A proline in a surface loop lies amid the hydrophobic and charged side chains of this binding site. The target is a helix-turn-helix domain protein from Hyphomicrobiales, and the binder is an antibody Fv. All structures and binding effects here are computed predictions, with no experimental measurements behind them.

Target sequence: MAGATLHLCVVPKRMLTASEAAHHCGRPLKRFRIECPVTPIAFENGDRRWDIRDLDDWLDSLKDGVDSSDADDIVARLG

Starting design: VH: QVQLVQSGAEVKKPGASVKVSCKAFGYSFLWYYLHWVRQAPGQGLEWVGWISPRNGNTNYAQKFQGRVTMTRDTSISTAYMELSRLRSDDTAVYYCARLDSFQFALEIWGQGTMVTVSS VL: DIQMTQSPSSVSASVGDRVTIACRASESIQEWFNWYQQRPGKAPQLLIYAATSLQSGVPSRFSGSGSGTDFTLTINSLQPEDFATYYCQQFFRTSWTFGGGTKLEIK

In silico complex, binder last:
Amino acid sequence: MAGATLHLCVVPKRMLTASEAAHHCGRPLKRFRIECPVTPIAFENGDRRWDIRDLDDWLDSLKDGVDSSDADDIVARLG
Amino acid sequence: QVQLVQSGAEVKKPGASVKVSCKAFGYSFLWYYLHWVRQAPGQGLEWVGWISPRNGNTNYAQKFQGRVTMTRDTSISTAYMELSRLRSDDTAVYYCARLDSFQFALEIWGQGTMVTVSS
Amino acid sequence: DIQMTQSPSSVSASVGDRVTIACRASESIQEWFNWYQQRPGKAPQLLIYAATSLQSGVPSRFSGSGSGTDFTLTINSLQPEDFATYYCQQFFRTSWTFGGGTKLEIK
């Protein structure tokens, strides 16, 4: 028999449950509930899902806002 | 301390517009939806709509479509609700309230702004 | 819009009484439902979220129950500070709706 080529197709999941969203952010669910301000999207059936792109935007904002805020930068120049 | 502080009471004539402000303190303004809810004297709560400060997107109750505009100024952590073509039945206390994303509930409320529409 | 019907519109009760307040949705909203308390002259305050979960700082004498279309707020052993107006509210989809309110008055 000719060799079969395994075609692995990874389809990224964009709309995440609370547990999946917490996992994506690298946070335990209890901490995610407290820390993450991203509002989930409500579907017609009442399901709430987090858009991974919104989560990524939030995570990116932590890099800019926490470590390199304008206030910290200004204080560093003055002092 | 997380809080929302609203602008002072307004007295307006029918046909005018009013713009109420809601200044946020103690939290990341960009990331929490702000809702507006009004209450006519002696009456119940009525949802007006919400705004996302991050991108400026809004959603208005059908009753207010075409008369309400919600905006924000992210540089001063302030949201605004403007209601035009005022009528006497627009007399109410207007509240802003912050949505908690996980509870999906209005957990933090402003003190309210009385808007009186009279001839 | 999903209509929320609260009953009764008012109730008189004494300190120490048990009171129940009902709210009915015009269609199934699962548990996407909140209760708010408003004391006279004050802004509303979140009391219960997701139909049954007590907000931080809310006394355990308050409880919420129900899912789908029928929801109940129960206050066991009323205290003087509980005399207020109570509002139910749904958020099943993108349109939010409050009930008409239930005024709880001292007898």

Numbering is sequential along each chain. Binder residues are labelled VH or VL, and unlabelled residues belong to the target. Each candidate is compared with the working design, the best so far.

## Candidate 1: VL F91M

Problem: VL F91, in CDR-L3, only grazes target R48. What happens with a flexible methionine?

Solution: The swap is predicted to be neutral and is dropped. A backbone hydrogen bond to R48 appears while VH F104 loses contact with T39, and these changes may cancel.

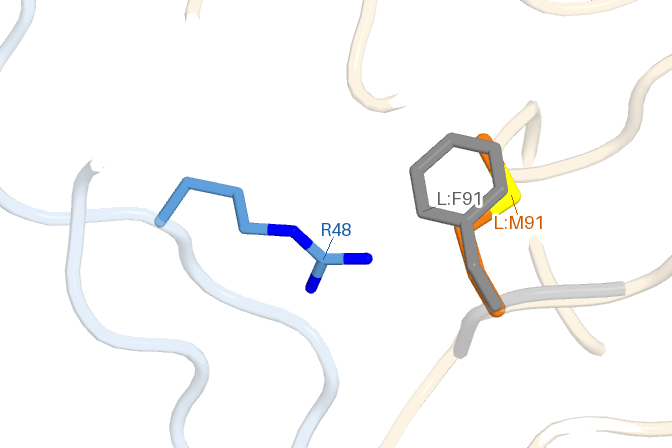
VL F91M beside target R48, with the old side chain gray, the new one orange and target residues blue. In every panel, a dashed line is a polar contact in that particular model; only those that persist from model to model count as bonds in the text.

## Candidate 2: VH Q103F

Problem: VH Q103, in CDR-H3, has no steady target contact. Does an aromatic ring change anything?

Solution: The prediction is level, so glutamine stays. The pose shifts, but phenylalanine finds no lasting partner either.

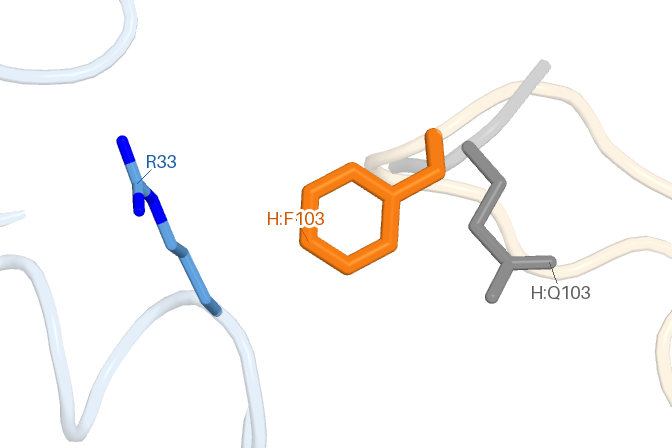
VH Q103F with target R33.

## Candidate 3: VH F104W

Problem: VH F104, in CDR-H3, rests against T39, P40 and R48. How does the larger tryptophan fare?

Solution: Predicted binding is about the same, and phenylalanine remains. Tryptophan keeps those partners and reaches A42, suggesting spare room.

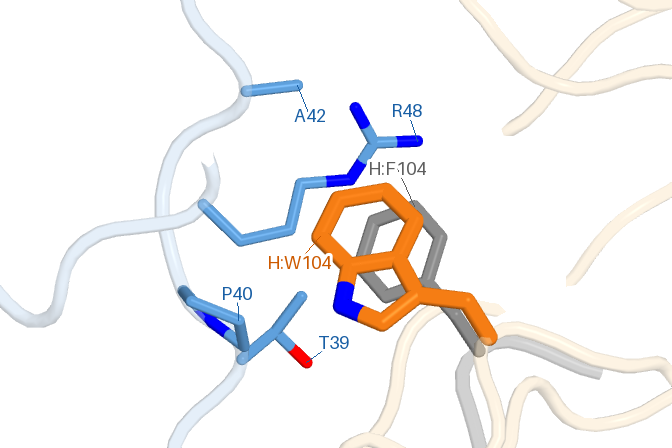
VH F104W with target T39, P40, A42 and R48.

## Candidate 4: VH R54Y/S101N

Problem: VH R54, in CDR-H2, forms salt bridges with D54 and D57. VH S101, in CDR-H3, hydrogen-bonds to T39 and the P37 backbone. What do tyrosine and asparagine do in their places?

Solution: The pair comes out behind in the prediction and is discarded. No reliable pose emerges, and neither swap can be blamed alone.

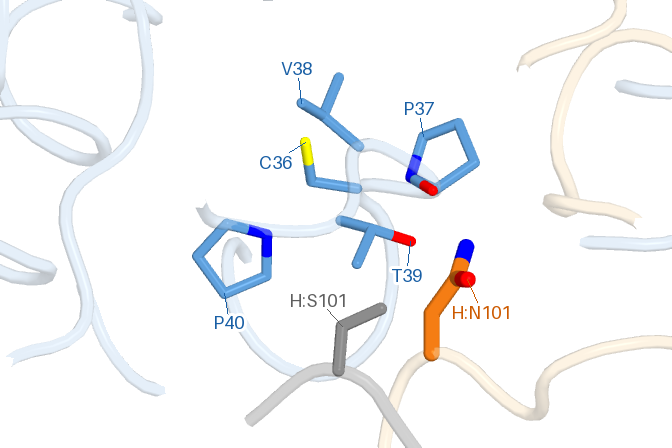
VH S101N beside the target loop from C36 to P40.

## Candidate 5: VH F102Y

Problem: VH F102, in CDR-H3, nestles against F32, R33 and W50. Does adding a hydroxyl matter?

Solution: The result is a predicted tie, and the swap is set aside. The pose shifts and tyrosine retains only R33, so the contacts do not explain the tie.

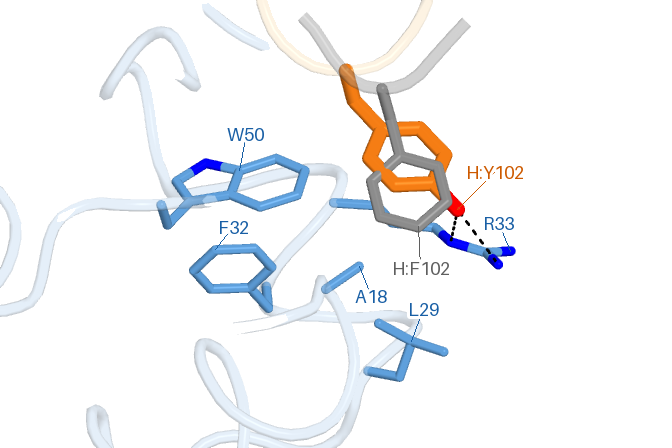
VH F102Y with target A18, L29, F32, R33 and W50.

## Candidate 6: VH S101D

Problem: VH S101 bonds to T39 and the P37 backbone. What if it becomes aspartate?

Solution: This is predicted to be deleterious, so serine stays. The pose is uncertain, but a larger, negative side chain plausibly sits poorly beside backbone carbonyls.

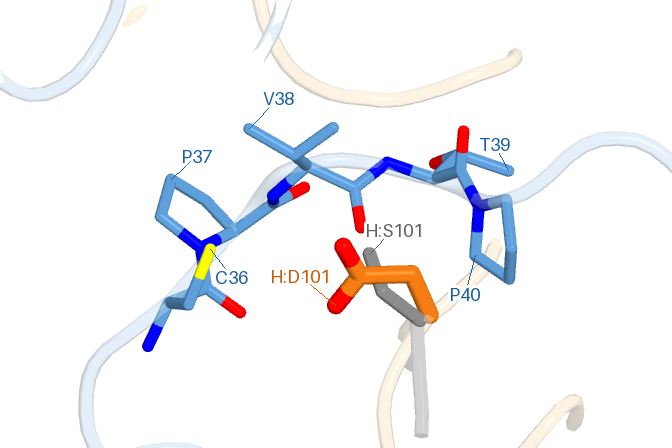
VH S101D beside target residues C36 to P40.

## Candidate 7: VH R54H

Problem: VH R54 pairs with D54 and D57 on a target helix. What follows from a shorter, mostly uncharged histidine?

Solution: Predicted binding hardly changes, and arginine is retained. The pose shifts and histidine makes no steady contact, suggesting that the salt bridges are dispensable here.

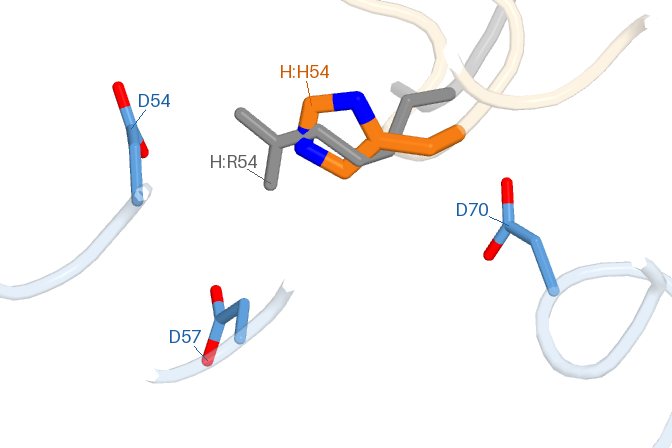
VH R54H with target D54, D57 and D70.

## Candidate 8: VH Y32W

Problem: VH Y32, in CDR-H1, leans on P37. How does a broader ring compare?

Solution: It draws level in the prediction and is not kept. Tryptophan still meets only P37, while VH S101 loses its hydrogen bond to T39 and VH F104 its packing there.

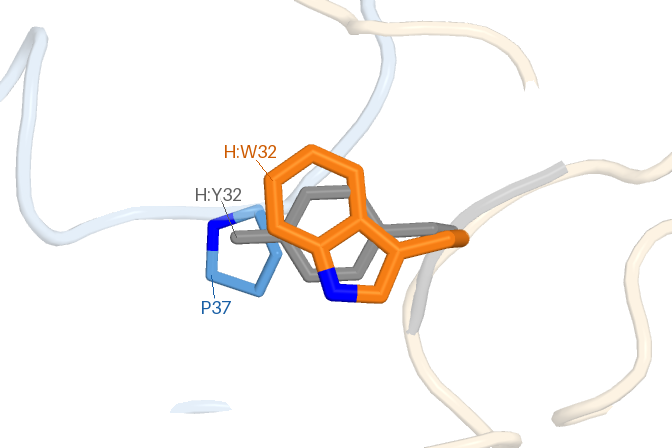
VH Y32W with target P37.

## Candidate 9: VH D100Q/VL R93Y

Problem: VH D100, in CDR-H3, has no steady partner. VL R93, in CDR-L3, forms a salt bridge with E44 and bonds to its backbone. What happens when uncharged glutamine and tyrosine replace them?

Solution: The modelled interface improves greatly, and this becomes the working design. In a shifted pose, tyrosine lies against A42, F43 and E44, while glutamine has no steady contact. The broader packing may help, as may removing the aspartate's charge, but their contributions cannot be separated.

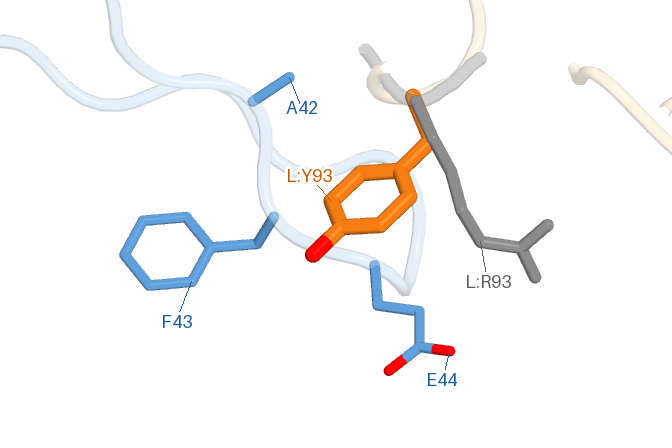
VL R93Y with target A42, F43 and E44.

## Candidate 10: VH Q103F

Problem: VH Q103 still lacks a steady partner. What does phenylalanine do in this background?

Solution: Now it is predicted to be beneficial and is carried forward. The pose shifts and the ring settles against R33. VH W31 reaches S61, VH Q100 bonds to the R33 backbone, and VH S101 trades its P37 packing and T39 bond for a bond to the C36 backbone. The preceding pair of swaps probably lets the loop seat this ring differently.

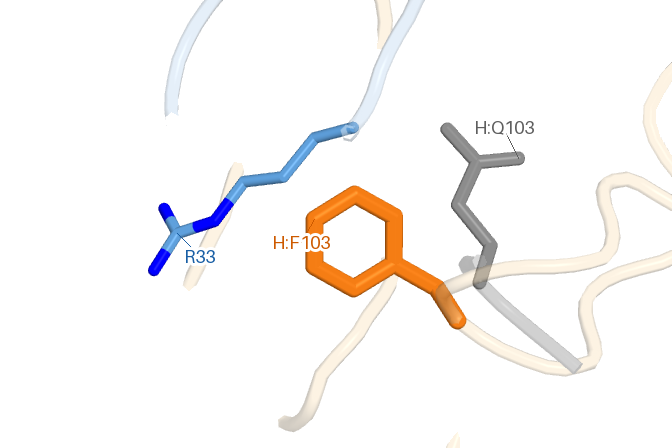
VH Q103F beside target R33.

## Candidate 11: VH N55R

Problem: VH N55, in CDR-H2, makes no lasting target contact. Does a long, positive arginine make a difference?

Solution: The predicted effect is neutral, so asparagine stays. Arginine also finds no partner, probably lying too far away, and VH S101 loses a bond to the V38 backbone.

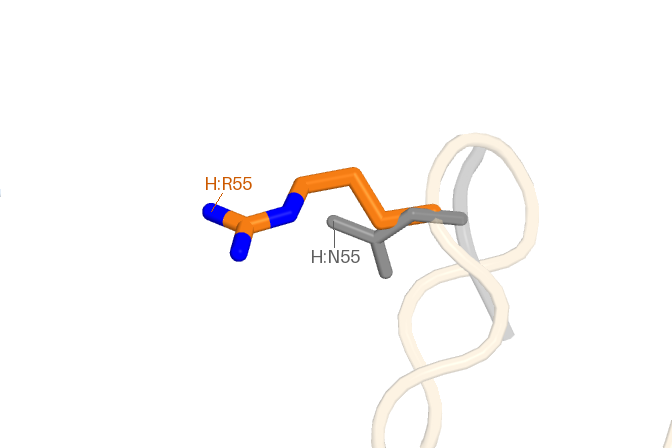
VH N55R, with no target residue near enough to draw.

## Candidate 12: VL Q30L/Y93R

Problem: VL Q30, in CDR-L1, bonds to the N45 backbone, and VL Y93 covers A42, F43 and E44. How do leucine and arginine compare?

Solution: This is a far poorer predicted binder and is dropped. Leucine, whose side chain cannot hydrogen-bond, just brushes N45, and arginine bonds to the E44 backbone without the ring's packing. Either loss could contribute.

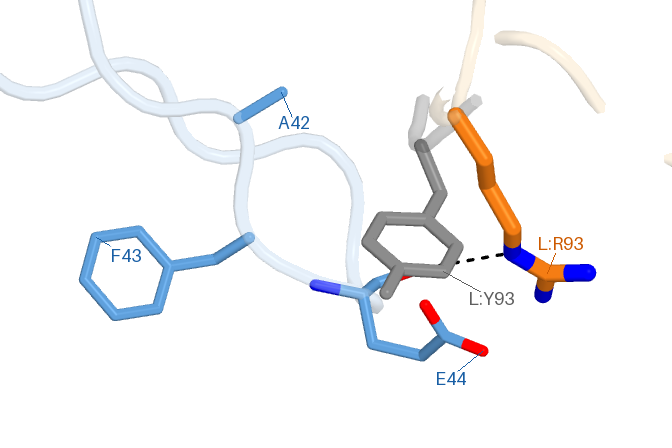
VL Y93R with target A42, F43 and E44.

## Candidate 13: VH R54K/VL Y93M

Problem: VH R54 pairs with D54 and D57, while VL Y93 spans A42 to E44. What do lysine and methionine bring?

Solution: The modelled interface deteriorates, and neither is kept. Lysine bridges only to D57, and methionine touches only E44. VH S101 exchanges its C36 and V38 bonds for one to T39, VL F92 leaves N45, and VL F91 gains packing against R48. Since histidine is tolerated at VH 54, the missing tyrosine is the likelier cause, though it is not isolated.

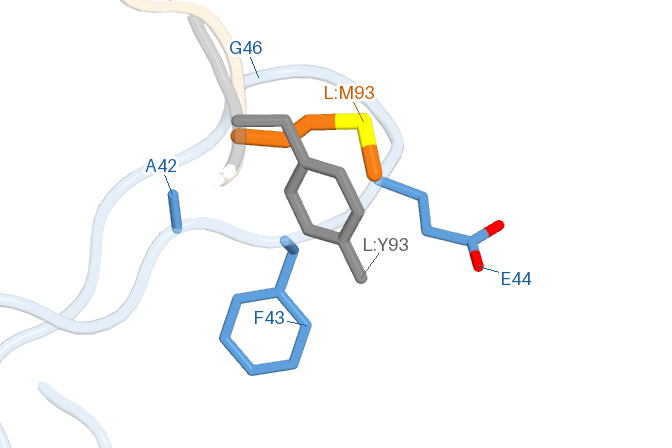
VL Y93M with target A42, F43, E44 and G46.

## Candidate 14: VH W31N

Problem: VH W31, in CDR-H1, contacts P37, V38, D57, W58 and S61, also hydrogen-bonding to S61. What happens with a small, polar asparagine?

Solution: The candidate comes out far behind in the prediction, and tryptophan stays. No dependable pose is found, presumably because asparagine cannot fill the space between loop and helix.

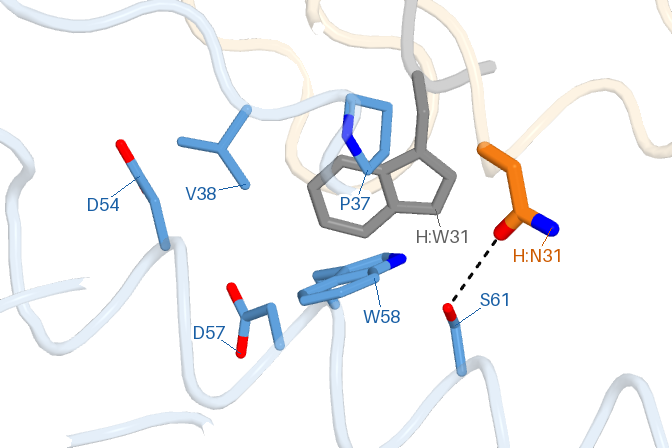
VH W31N with target P37, V38, D54, D57, W58 and S61.

## Candidate 15: VH S101M

Problem: VH S101 now bonds to the backbones of C36, P37 and V38 and touches T39. How does a hydrophobic methionine fare?

Solution: It is predicted to be strongly deleterious and is rejected. The complex cannot be placed with confidence. As with aspartate, and possibly asparagine, the side chain may be too large for this close approach.

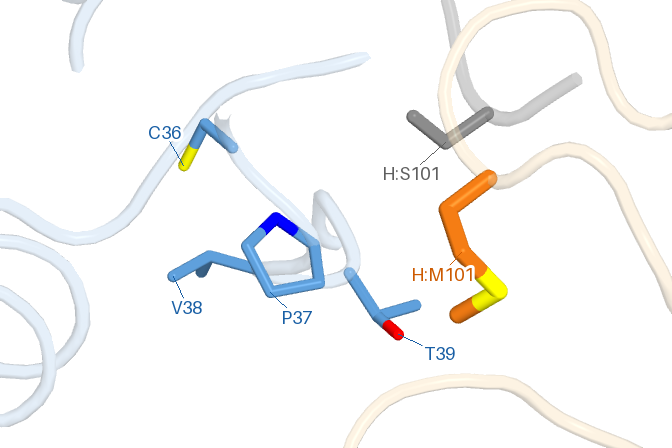
VH S101M with target C36, P37, V38 and T39.

## Candidate 16: VL F91M

Problem: VL F91 now makes a backbone hydrogen bond to R48. What does methionine do in this setting?

Solution: It gives a better predicted binder and joins the working design. The same bond persists, so the contacts do not explain the gain.

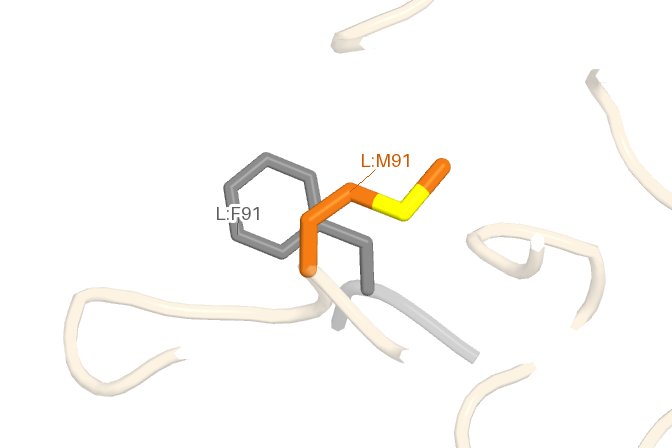
VL F91M, with no target residue close enough to show.

## Candidate 17: VH F103L

Problem: VH F103 now only skims R33. Does it matter if leucine replaces the ring?

Solution: Leucine comes out behind in the prediction, so phenylalanine remains. Leucine also skims R33, but VH S101 trades its C36 backbone bond for one to T39. The ring may act by shaping CDR-H3.

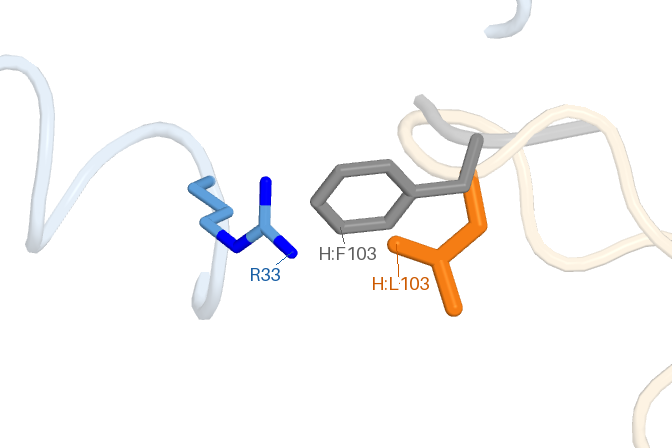
VH F103L with target R33.

## Candidate 18: VH Y27W

Problem: VH Y27, in CDR-H1, lightly touches D73. What does tryptophan change?

Solution: The swap is predicted to be neutral and is left out. The contact stays marginal, as might be expected at the interface's edge.

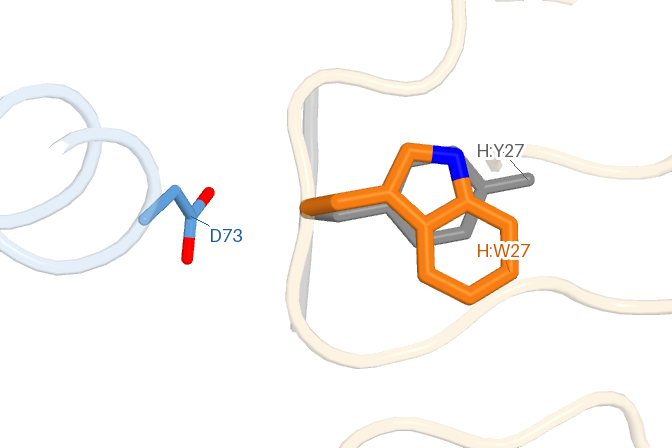
VH Y27W with target D73.

## The resulting design

The best design carries VH D100Q/Q103F and VL F91M/R93Y. It is a far better predicted binder than the start, with a confidently modelled interface.

Final sequence: VH: QVQLVQSGAEVKKPGASVKVSCKAFGYSFLWYYLHWVRQAPGQGLEWVGWISPRNGNTNYAQKFQGRVTMTRDTSISTAYMELSRLRSDDTAVYYCARLQSFFFALEIWGQGTMVTVSS VL: DIQMTQSPSSVSASVGDRVTIACRASESIQEWFNWYQQRPGKAPQLLIYAATSLQSGVPSRFSGSGSGTDFTLTINSLQPEDFATYYCQQMFYTSWTFGGGTKLEIK

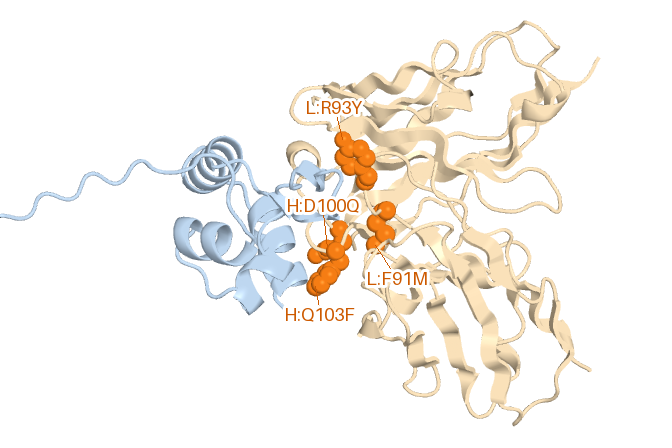
The whole final complex, with the target pale blue, the binder pale orange and side chains that differ from the start as orange spheres.

What does this target want? Around its P37 loop, the predictions favor a large aromatic at VH 31 and a small serine at VH 101, which bonds to the backbone from C36 to V38. Aromatics at VH 102 and VH 104 cover the F32/W50 patch and the P40/R48 surface, with no predicted gain from enlarging them.

Along A42 to R48, the predictions favor tyrosine at VL 93 and a hydrogen-bonding glutamine at VL 30, although both, like glutamine at VH 100, are tested only in paired swaps. Phenylalanine at VH 103 and methionine at VL 91 help only after other changes, so a neutral swap can merit another try. Arginine at VH 54 complements D54 and D57, yet histidine does about as well in the starting design.

The predictions argue against a small polar residue at VH 31, bulk or negative charge at VH 101, and giving up the rings at VH 103 and, less certainly, VL 93.